The most distinctive feature of this site is a tryptophan in a target strand, with arginines on both sides of it. The target is the single-stranded DNA-binding protein from Tremblaya princeps, a member of a family that coats and protects exposed DNA strands. Every structure and every change in binding described here is computed by a model, not measured, so none of it should be taken as an experimental result.

Target sequence: MSSSINKATIIGNLGIDPMHGTLDNGTAVANIRVATTERYRDRSTGELKEATEWHNVVLFGRLAEACRRMLRRGTCVYVEGRIRTRRWRGRDGAERYTTEIVGSVLRVLCGGRDRLGASEPHALAWVAEHGK

Starting binder sequence: RYRVEFLPPMEALFGYWKVVDAWFKQEGDEEILVVRVKNEEGNSLTLYIRASWWEFLKVERIQ

Predicted structure:
């Protein structure tokens, strides 16, 4: 029997305020979208480039409650967890897959704030565009 | 009361869950869209959706 490791570790920023929920048994749930940006040099052109990856993170229990208290759009976090892919069927009948990190460690590294005067729809549109 | 549909790109976050009920609730000065969802395994989740998320939803009154 072979052993395996399923662990994801990321540091990045929330692109949208957390979504909060509660399971029937009272357990808190939170969903966050965390952006990570990698800078690298394109070997064909020599230019510096960026690649942004969006991570879906789900948190339960105490971690979800902490998320509700401490996180907002822009907050910088450290997350550890396991990768989980869920299969679901769209309204058109097609099978679809969503990959997420089920968080087991959450740490706030720095607070982020939306600038006064900037609307939340602007931030959401930015997240939507980059979350493709 | 209400029918709720998650729109792209947020559809993928919650597509595993099917919406079974939705209503609005007042919390202080803030209006919250409460959405109950279920999955194929019979688990239920209640979401508390604030205005920052509403542009990613399609909400229609049923009654």
């Amino acid at each position: 029997m072979s052993s395996s490791i399923n662990k994801a570790t990321i540091i990045g920023n929330l692109g949208i305020d957390p979504m909060h929920g509660t399971l029937d048994n009272g357990t808190a749930v939170a969903n966050i979208r965390v952006a990570t940006t990698e800078r690298y040099r394109d070997r064909s052109t020599g230019e510096l480039k960026e690649a942004t990856e969006w991570h879906n993170v789900v948190l339960f229990g105490r971690l979800a409650e902490a998320c509700r208290r401490m996180l907002r759009r822009g907050t910088c976090v450290y997350v550890e967890g396991r990768i989980r892919t869920r299969r679901w069927r769209g309204r058109d009948g097609a099978e679809r897959y969503t990959t997420e990190i089920v968080g087991s460690v959450l740490r706030v590294l720095c607070g982020g704030r939306d600038r006064l005067g900037a609307s939340e729809p602007h931030a959401l549109a930015w997240v939507a565009e980059h979350g493709k | 009361r209400y029918r709720v549909e998650f729109l792209p790109p947020m559809e993928a976050l919650f597509g595993y869950w099917k919406v079974v009920d939705a209503w609005f609730k007042q919390e202080g000065d803030e209006e919250i869209l409460v959405v109950r969802v279920k999955n194929e395994e019979g688990n239920s989740l209640t979401l508390y959706i604030r205005a920052s998320w509403w542009e990613f939803l399609k909400v229609e009154r049923i009654q």

The tryptophan is W88. Around it lie the target's R33, R86, R91 and R96, with N31, N56 and T98 nearby. Further along is a less polar stretch: I16, M19, L23 and V29. The starting binder lays its first helix and the loop after it (M10 to Y16) over the first region. Its fourth strand (S44 to I49) pairs with the target strand running from H20 to D24, and a loop holding S52, W53 and F56 reaches I16 and D17. In each step below, substitutions are made in the template, which is the best design so far.

The first step makes four substitutions in the starting binder: E11P, Y48H, S52K and F56L. In the template, E11 on the helix packs against the target's W88, and Y48 pairs with H20 through its backbone while its ring covers G21. S52 hydrogen-bonds to D17, and F56 rests on I16. Can the interface absorb all four?

Prediction: binding is strongly reduced, and the template stays as it is. The model no longer places the binder with confidence, so no new contacts can be read. Proline fits poorly inside a helix, which may contribute, but the four changes cannot be separated.

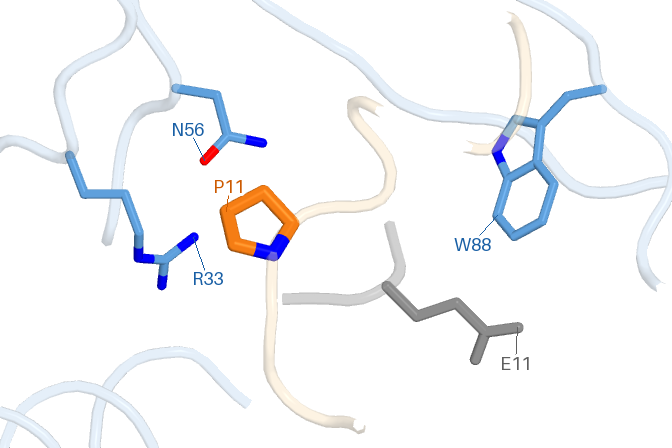
Close-up of E11P laid onto the earlier design's pose, with the old side chain in gray, the new one in orange and the target's R33, N56 and W88 in blue. The close-ups each come from a single predicted structure, whose polar contacts are dashed; the discussion ignores those that don't recur across predictions.

Next comes a single substitution, Y16N, in the loop after the helix. Y16 lays its ring on the target's R86 and W88. What happens when a small polar side chain replaces that ring?

Prediction: binding is improved, and Y16N joins the template. N16 hydrogen-bonds to R86. Nearby, P9 now packs on R33 while L13 leaves it, and the backbones of A12 and L13 gain hydrogen bonds to R86. A likely reason is that asparagine's polar group suits an arginine.

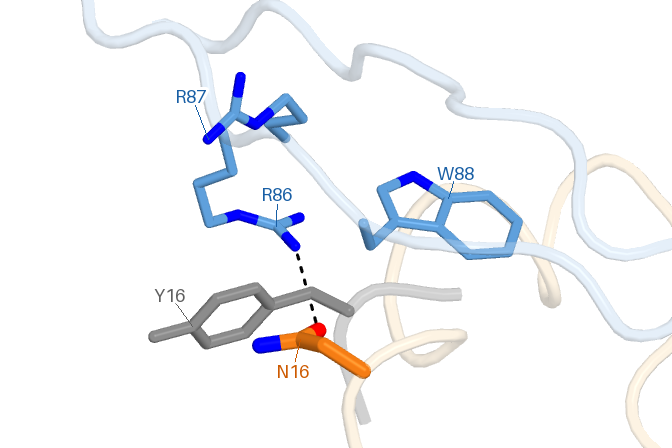
Close-up of Y16N, with the target's R86, R87 and W88.

Four substitutions follow together: A12M, L45A, R50A and F56A. A12 offers backbone hydrogen bonds to the target's R86 and T98. L45, on the pairing strand, covers G21, T22, L23 and V29. R50 only grazes H20, and F56 packs on I16. How much of this can be trimmed or swapped?

Prediction: the set is strongly harmful to binding, and the template is kept. A45 reaches only L23, A56 and A50 hold no steady contact, M12 keeps its bond to T98 but not the one to R86, and S44 loses its hydrogen bond to D24. The lost nonpolar contact at 45 and 56 probably matters, though no single change can be blamed.

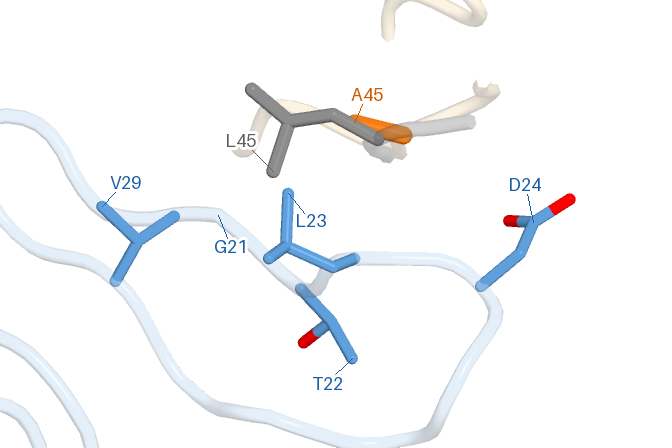
Close-up of L45A, with the target's G21, T22, L23, D24 and V29.

R50 is now tested alone, as R50K. In the template this loop residue makes only slight contact with the target's H20. Does exchanging one positive side chain for another matter?

Prediction: binding is unchanged, so the template stands. K50 has no steady contact with the target. Charge is preserved and little contact was at stake, which probably explains the tolerance.

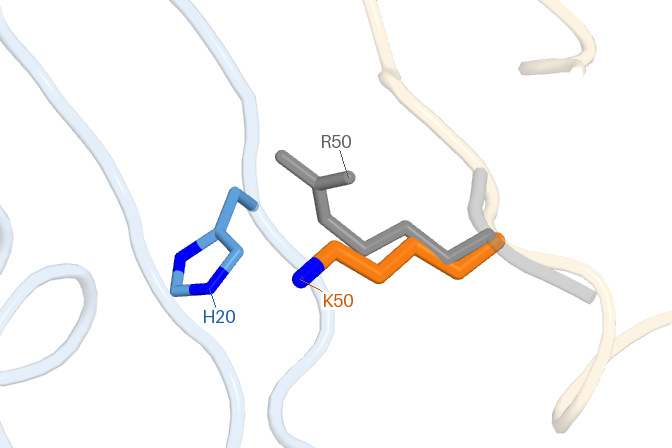
Close-up of R50K, with the target's H20.

The helix is the subject of the next step, L13M. L13 packs on the target's N56, and its backbone hydrogen-bonds to R86. Can one nonpolar side chain do better than another here?

Prediction: binding is improved, and M13 enters the template. The backbone bond to R86 remains, while the side chain now packs on N31 instead of N56. Methionine's longer, unbranched chain may simply settle better in this spot.

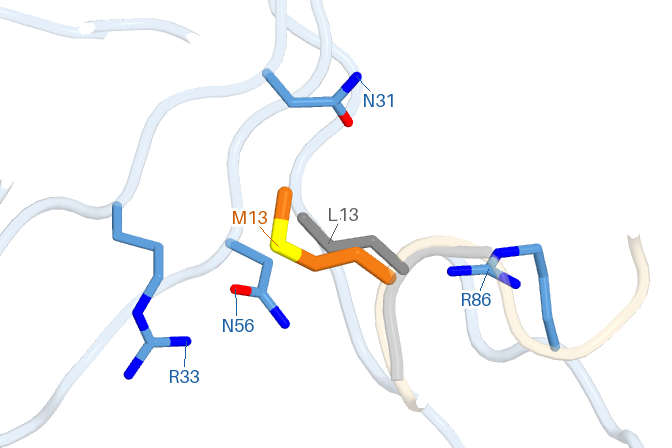
Close-up of L13M, with the target's N31, R33, N56 and R86.

Just past the helix, F14 packs on the target's M19 and N31. The substitution is F14Y, which keeps the ring and adds a hydroxyl. Is the extra polar group of any use?

Prediction: the change is harmless but brings no gain, and F14 stays in the template. Y14 keeps both packing contacts and adds a hydrogen bond to N31. The new bond may be offset by the cost of taking water away from the polar groups involved.

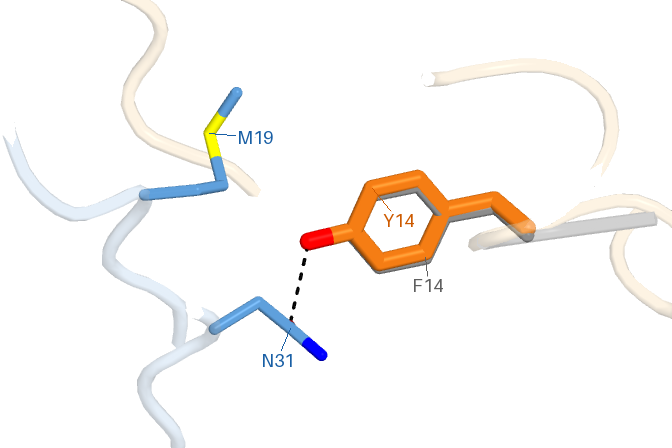
Close-up of F14Y, with the target's M19 and N31.

F6 sits on the binder's first strand and has only a glancing contact with the target's R91. The step is F6A. Does a residue that touches so little have much to lose?

Prediction: binding is strongly reduced, and the template does not change. The binder loses its confident placement altogether. Since F6 hardly meets the target, its large nonpolar ring probably helps hold the binder itself together.

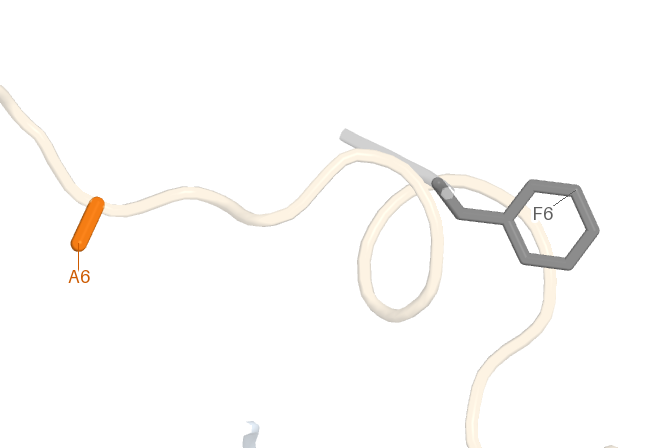
Close-up of F6A laid onto the earlier design's pose, with no target residue close enough to be drawn.

The next step combines E5D, E11Y, L45A and I49L. E5 and E11 both form salt bridges with the target's R91, and E11 also packs on W88. L45 covers G21, T22, L23 and V29, while I49 packs on M19. Does this mixture keep the site satisfied?

Prediction: it is strongly harmful, and nothing is carried forward. The pose shifts. D5 scarcely meets R91, and Y11 packs on W88 and R91 but has no charge to pair with the arginine. A45 again keeps only L23, L49 stays on M19, and the backbone of A12 loses R86. Weaker charge pairing and a smaller nonpolar surface are plausible causes, but they cannot be told apart.

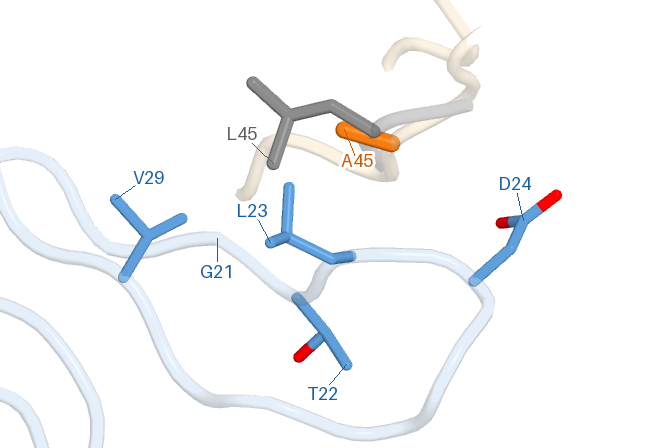
Close-up of L45A, with the target's G21, T22, L23, D24 and V29.

Now E5A, F6E, A12V and F56M are made together. E5 holds R91 through a salt bridge, F6 barely reaches it, A12 gives backbone hydrogen bonds to the target's R86 and T98, and F56 packs on I16. What survives?

Prediction: binding is strongly reduced, leaving the template intact. No confident placement is found, so the contacts cannot be followed. F6E puts a charge where a nonpolar ring stood, a likely contributor given the result of F6A, though the other three changes may share in the loss.

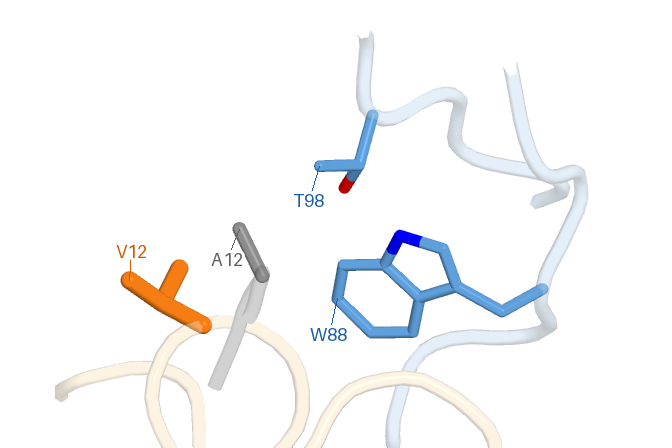
Close-up of A12V laid onto the earlier design's pose, with the target's W88 and T98.

E5T isolates the first-strand glutamate, which packs on the target's R91 and forms a salt bridge with it. How much is that charge pair worth?

Prediction: binding is unchanged, and E5 remains in the template. T5 only brushes R91, and the salt bridge is gone. E11 also pairs with R91 in the template, which may be why the loss is tolerated.

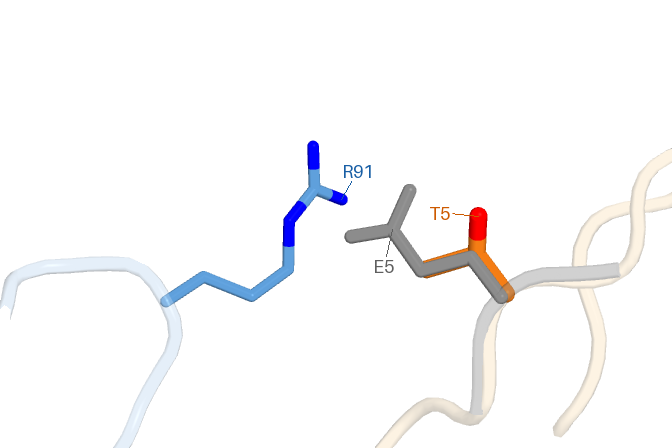
Close-up of E5T, with the target's R91.

F14 returns with a different replacement, F14I. Its ring lies on the target's M19 and N31. Will a branched nonpolar side chain without a ring serve as well?

Prediction: the substitution is strongly harmful, and F14 is retained. The binder can no longer be placed with confidence. Tyrosine is tolerated here and isoleucine is not, so the position seems to need an aromatic ring rather than just a nonpolar group.

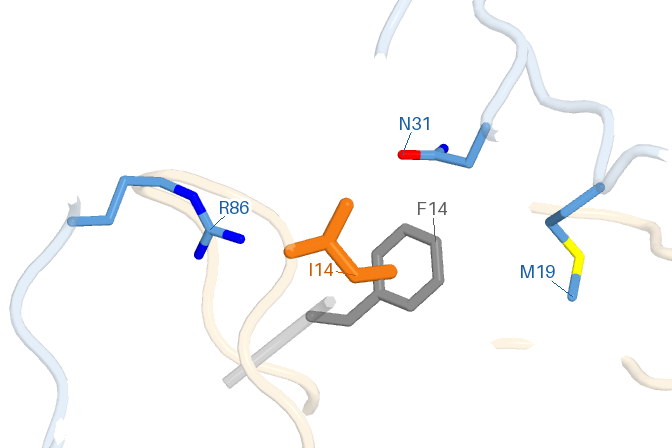
Close-up of F14I laid onto the earlier design's pose, with the target's M19, N31 and R86.

The next set is P9Q, Y48N, I49T and W53Y. P9 packs on the target's R33, Y48 pairs with H20 and covers G21, and I49 packs on M19. W53 rests on I16, P18 and M19 and hydrogen-bonds to the backbone of D17. Can more polar or smaller side chains fill these places?

Prediction: binding is reduced, though less severely than in the worst steps, and the template stays. Y53 keeps its neighbors and adds a bond to the backbone of M19, and T49 still meets M19. Q9, however, scarcely touches R33, N48 no longer covers G21, and the backbone of A12 loses R86. Lost nonpolar surface is a reasonable suspect, without singling out one change.

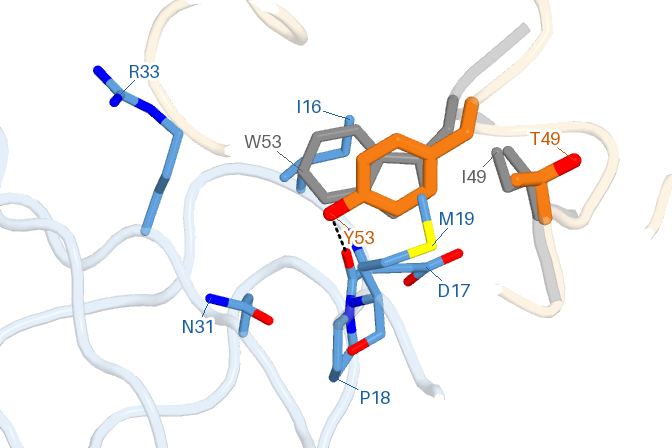
Close-up of W53Y and I49T, with the target's I16, D17, P18, M19, N31 and R33.

M13K puts a positive charge on the helix. M13 packs on the target's N31, and its backbone bonds to R86. Is lysine's greater reach an advantage?

Prediction: binding is strongly reduced, and M13 is kept. This happens even though K13 packs on N31, R33 and N56 and hydrogen-bonds to the backbone of I32. The likely problem is charge: the lysine sits near arginines, and like charges repel.

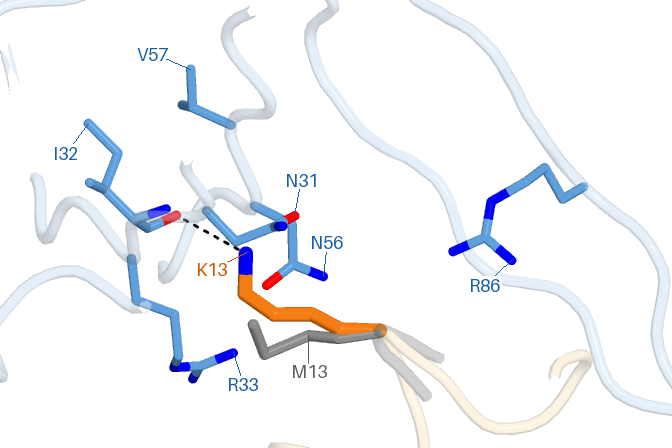
Close-up of M13K, with the target's N31, I32, R33, N56, V57 and R86.

Four substitutions arrive together: P8E, A12E, F14Y and V37L. P8 and V37 have no steady contact with the target. A12 contributes only backbone bonds, to R86 and T98, and F14 packs on M19 and N31. Does added negative charge suit this side of the site?

Prediction: binding is improved, and all four enter the template. E12 forms a salt bridge with R33 and hydrogen-bonds to N56 while keeping its backbone bonds. Y14 bonds to N31, E8 barely meets R96, and L37 still touches nothing. Opposite charges at E12 and R33 offer a plausible reason, but the gain belongs to the set.

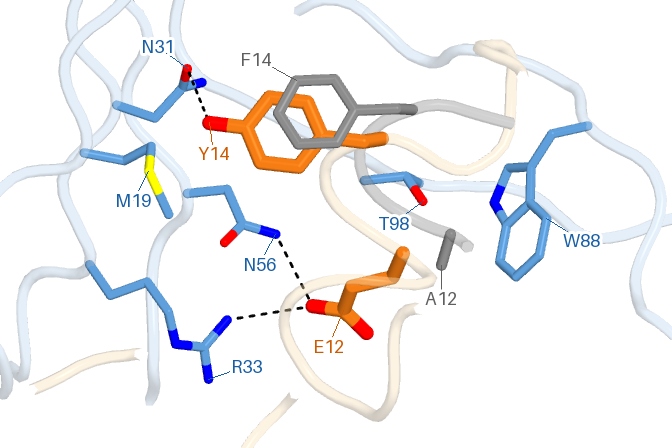
Close-up of A12E and F14Y, with the target's M19, N31, R33, N56, W88 and T98.

From this template, the step makes E12S, W17L, L47W and W53R. E12 holds R33 and N56, L47 packs on M19, and W53 covers I16, P18 and M19. W17 has no steady contact with the target. Does the interface adjust?

Prediction: the set is strongly harmful, and the template is unchanged. The pose shifts. S12 loses R33 and N56, and E11 loses W88 and R91. W47 spreads over M19, H20, G21 and V29, and R53 gains N31 but leaves P18. Losing the negative charge at 12 may hurt, though the causes remain mixed.

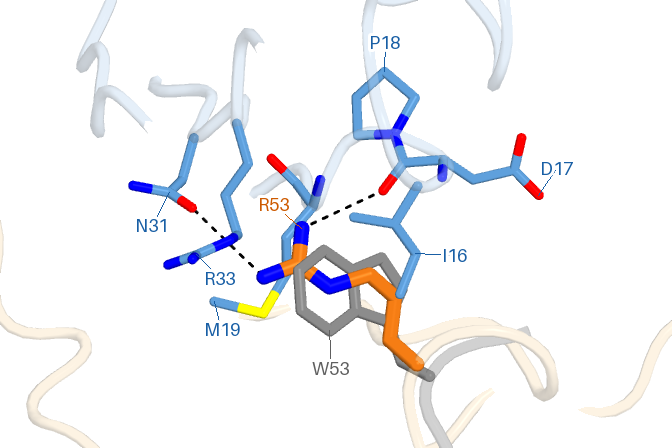
Close-up of W53R, with the target's I16, D17, P18, M19, N31 and R33.

F6 is tested again, this time as F6G. It still has only a faint contact with the target's R91. Does removing the whole side chain differ from leaving alanine?

Prediction: it does not, in that binding is again strongly reduced and confident placement is lost. F6 stays in the template. The result supports the idea that this nonpolar ring matters mainly within the binder.

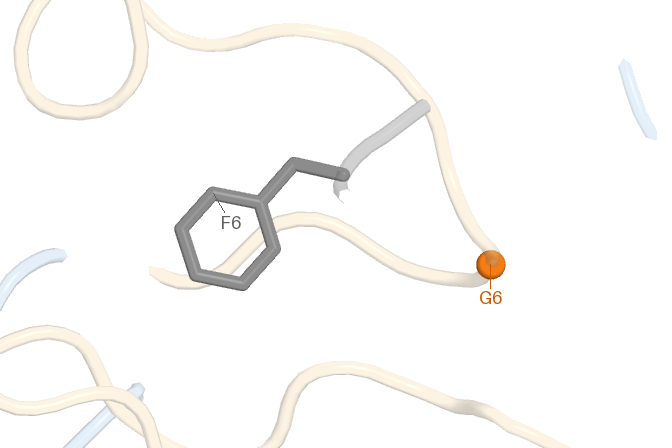
Close-up of F6G laid onto the earlier design's pose, with no target residue close enough to be drawn.

M13L restores the starting residue on the helix. In the current template, M13 packs on the target's N31 and R33, and its backbone bonds to R86. Is leucine still acceptable here?

Prediction: binding is strongly reduced, and M13 remains. No confident placement is found. The direction agrees with the earlier gain from L13M, but the contacts do not explain why the loss is so large.

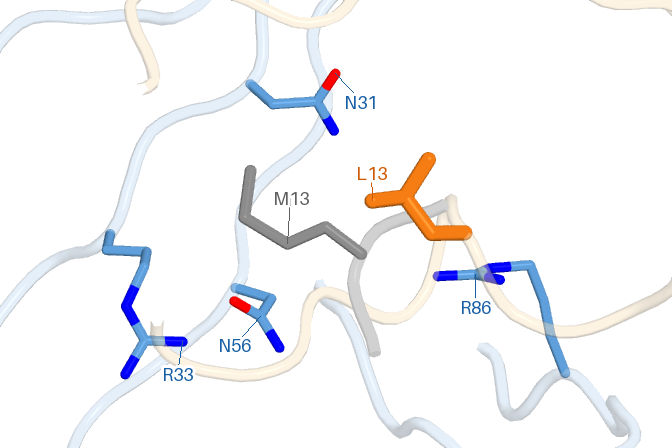
Close-up of M13L laid onto the earlier design's pose, with the target's N31, R33, N56 and R86.

The overall best is therefore the template that carries P8E, A12E, L13M, F14Y, Y16N and V37L. Its predicted binding is greatly improved over the start.

Final binder sequence: RYRVEFLEPMEEMYGNWKVVDAWFKQEGDEEILVVRLKNEEGNSLTLYIRASWWEFLKVERIQ

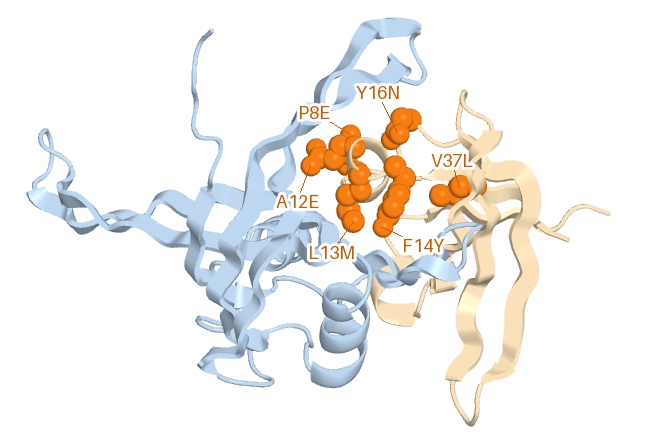
The whole final complex, with the target in pale blue, the binder in pale orange and the side chains that differ from the start as orange spheres.

What does this target want from a binder? Beside its arginines, the predictions favor methionine at 13, where lysine and leucine both fail, and asparagine rather than tyrosine at 16. Position 14 needs an aromatic ring, either phenylalanine or tyrosine. Glutamates at 11 and 12 suit R91, W88 and R33, although their replacements were tried only in groups. The salt bridge from position 5 appears dispensable, and position 50 accepts lysine.

Along the less polar stretch, the best design keeps leucine at 45, tryptophan at 53 and phenylalanine at 56. Every set that altered one of them is predicted to do worse, but none was tested alone. F6 should stay a large nonpolar ring despite its slight contact. The things to avoid are added positive charge at 13, loss of the ring at 6 or 14, and, more tentatively, shrinking the nonpolar side chains that cover the target's strand.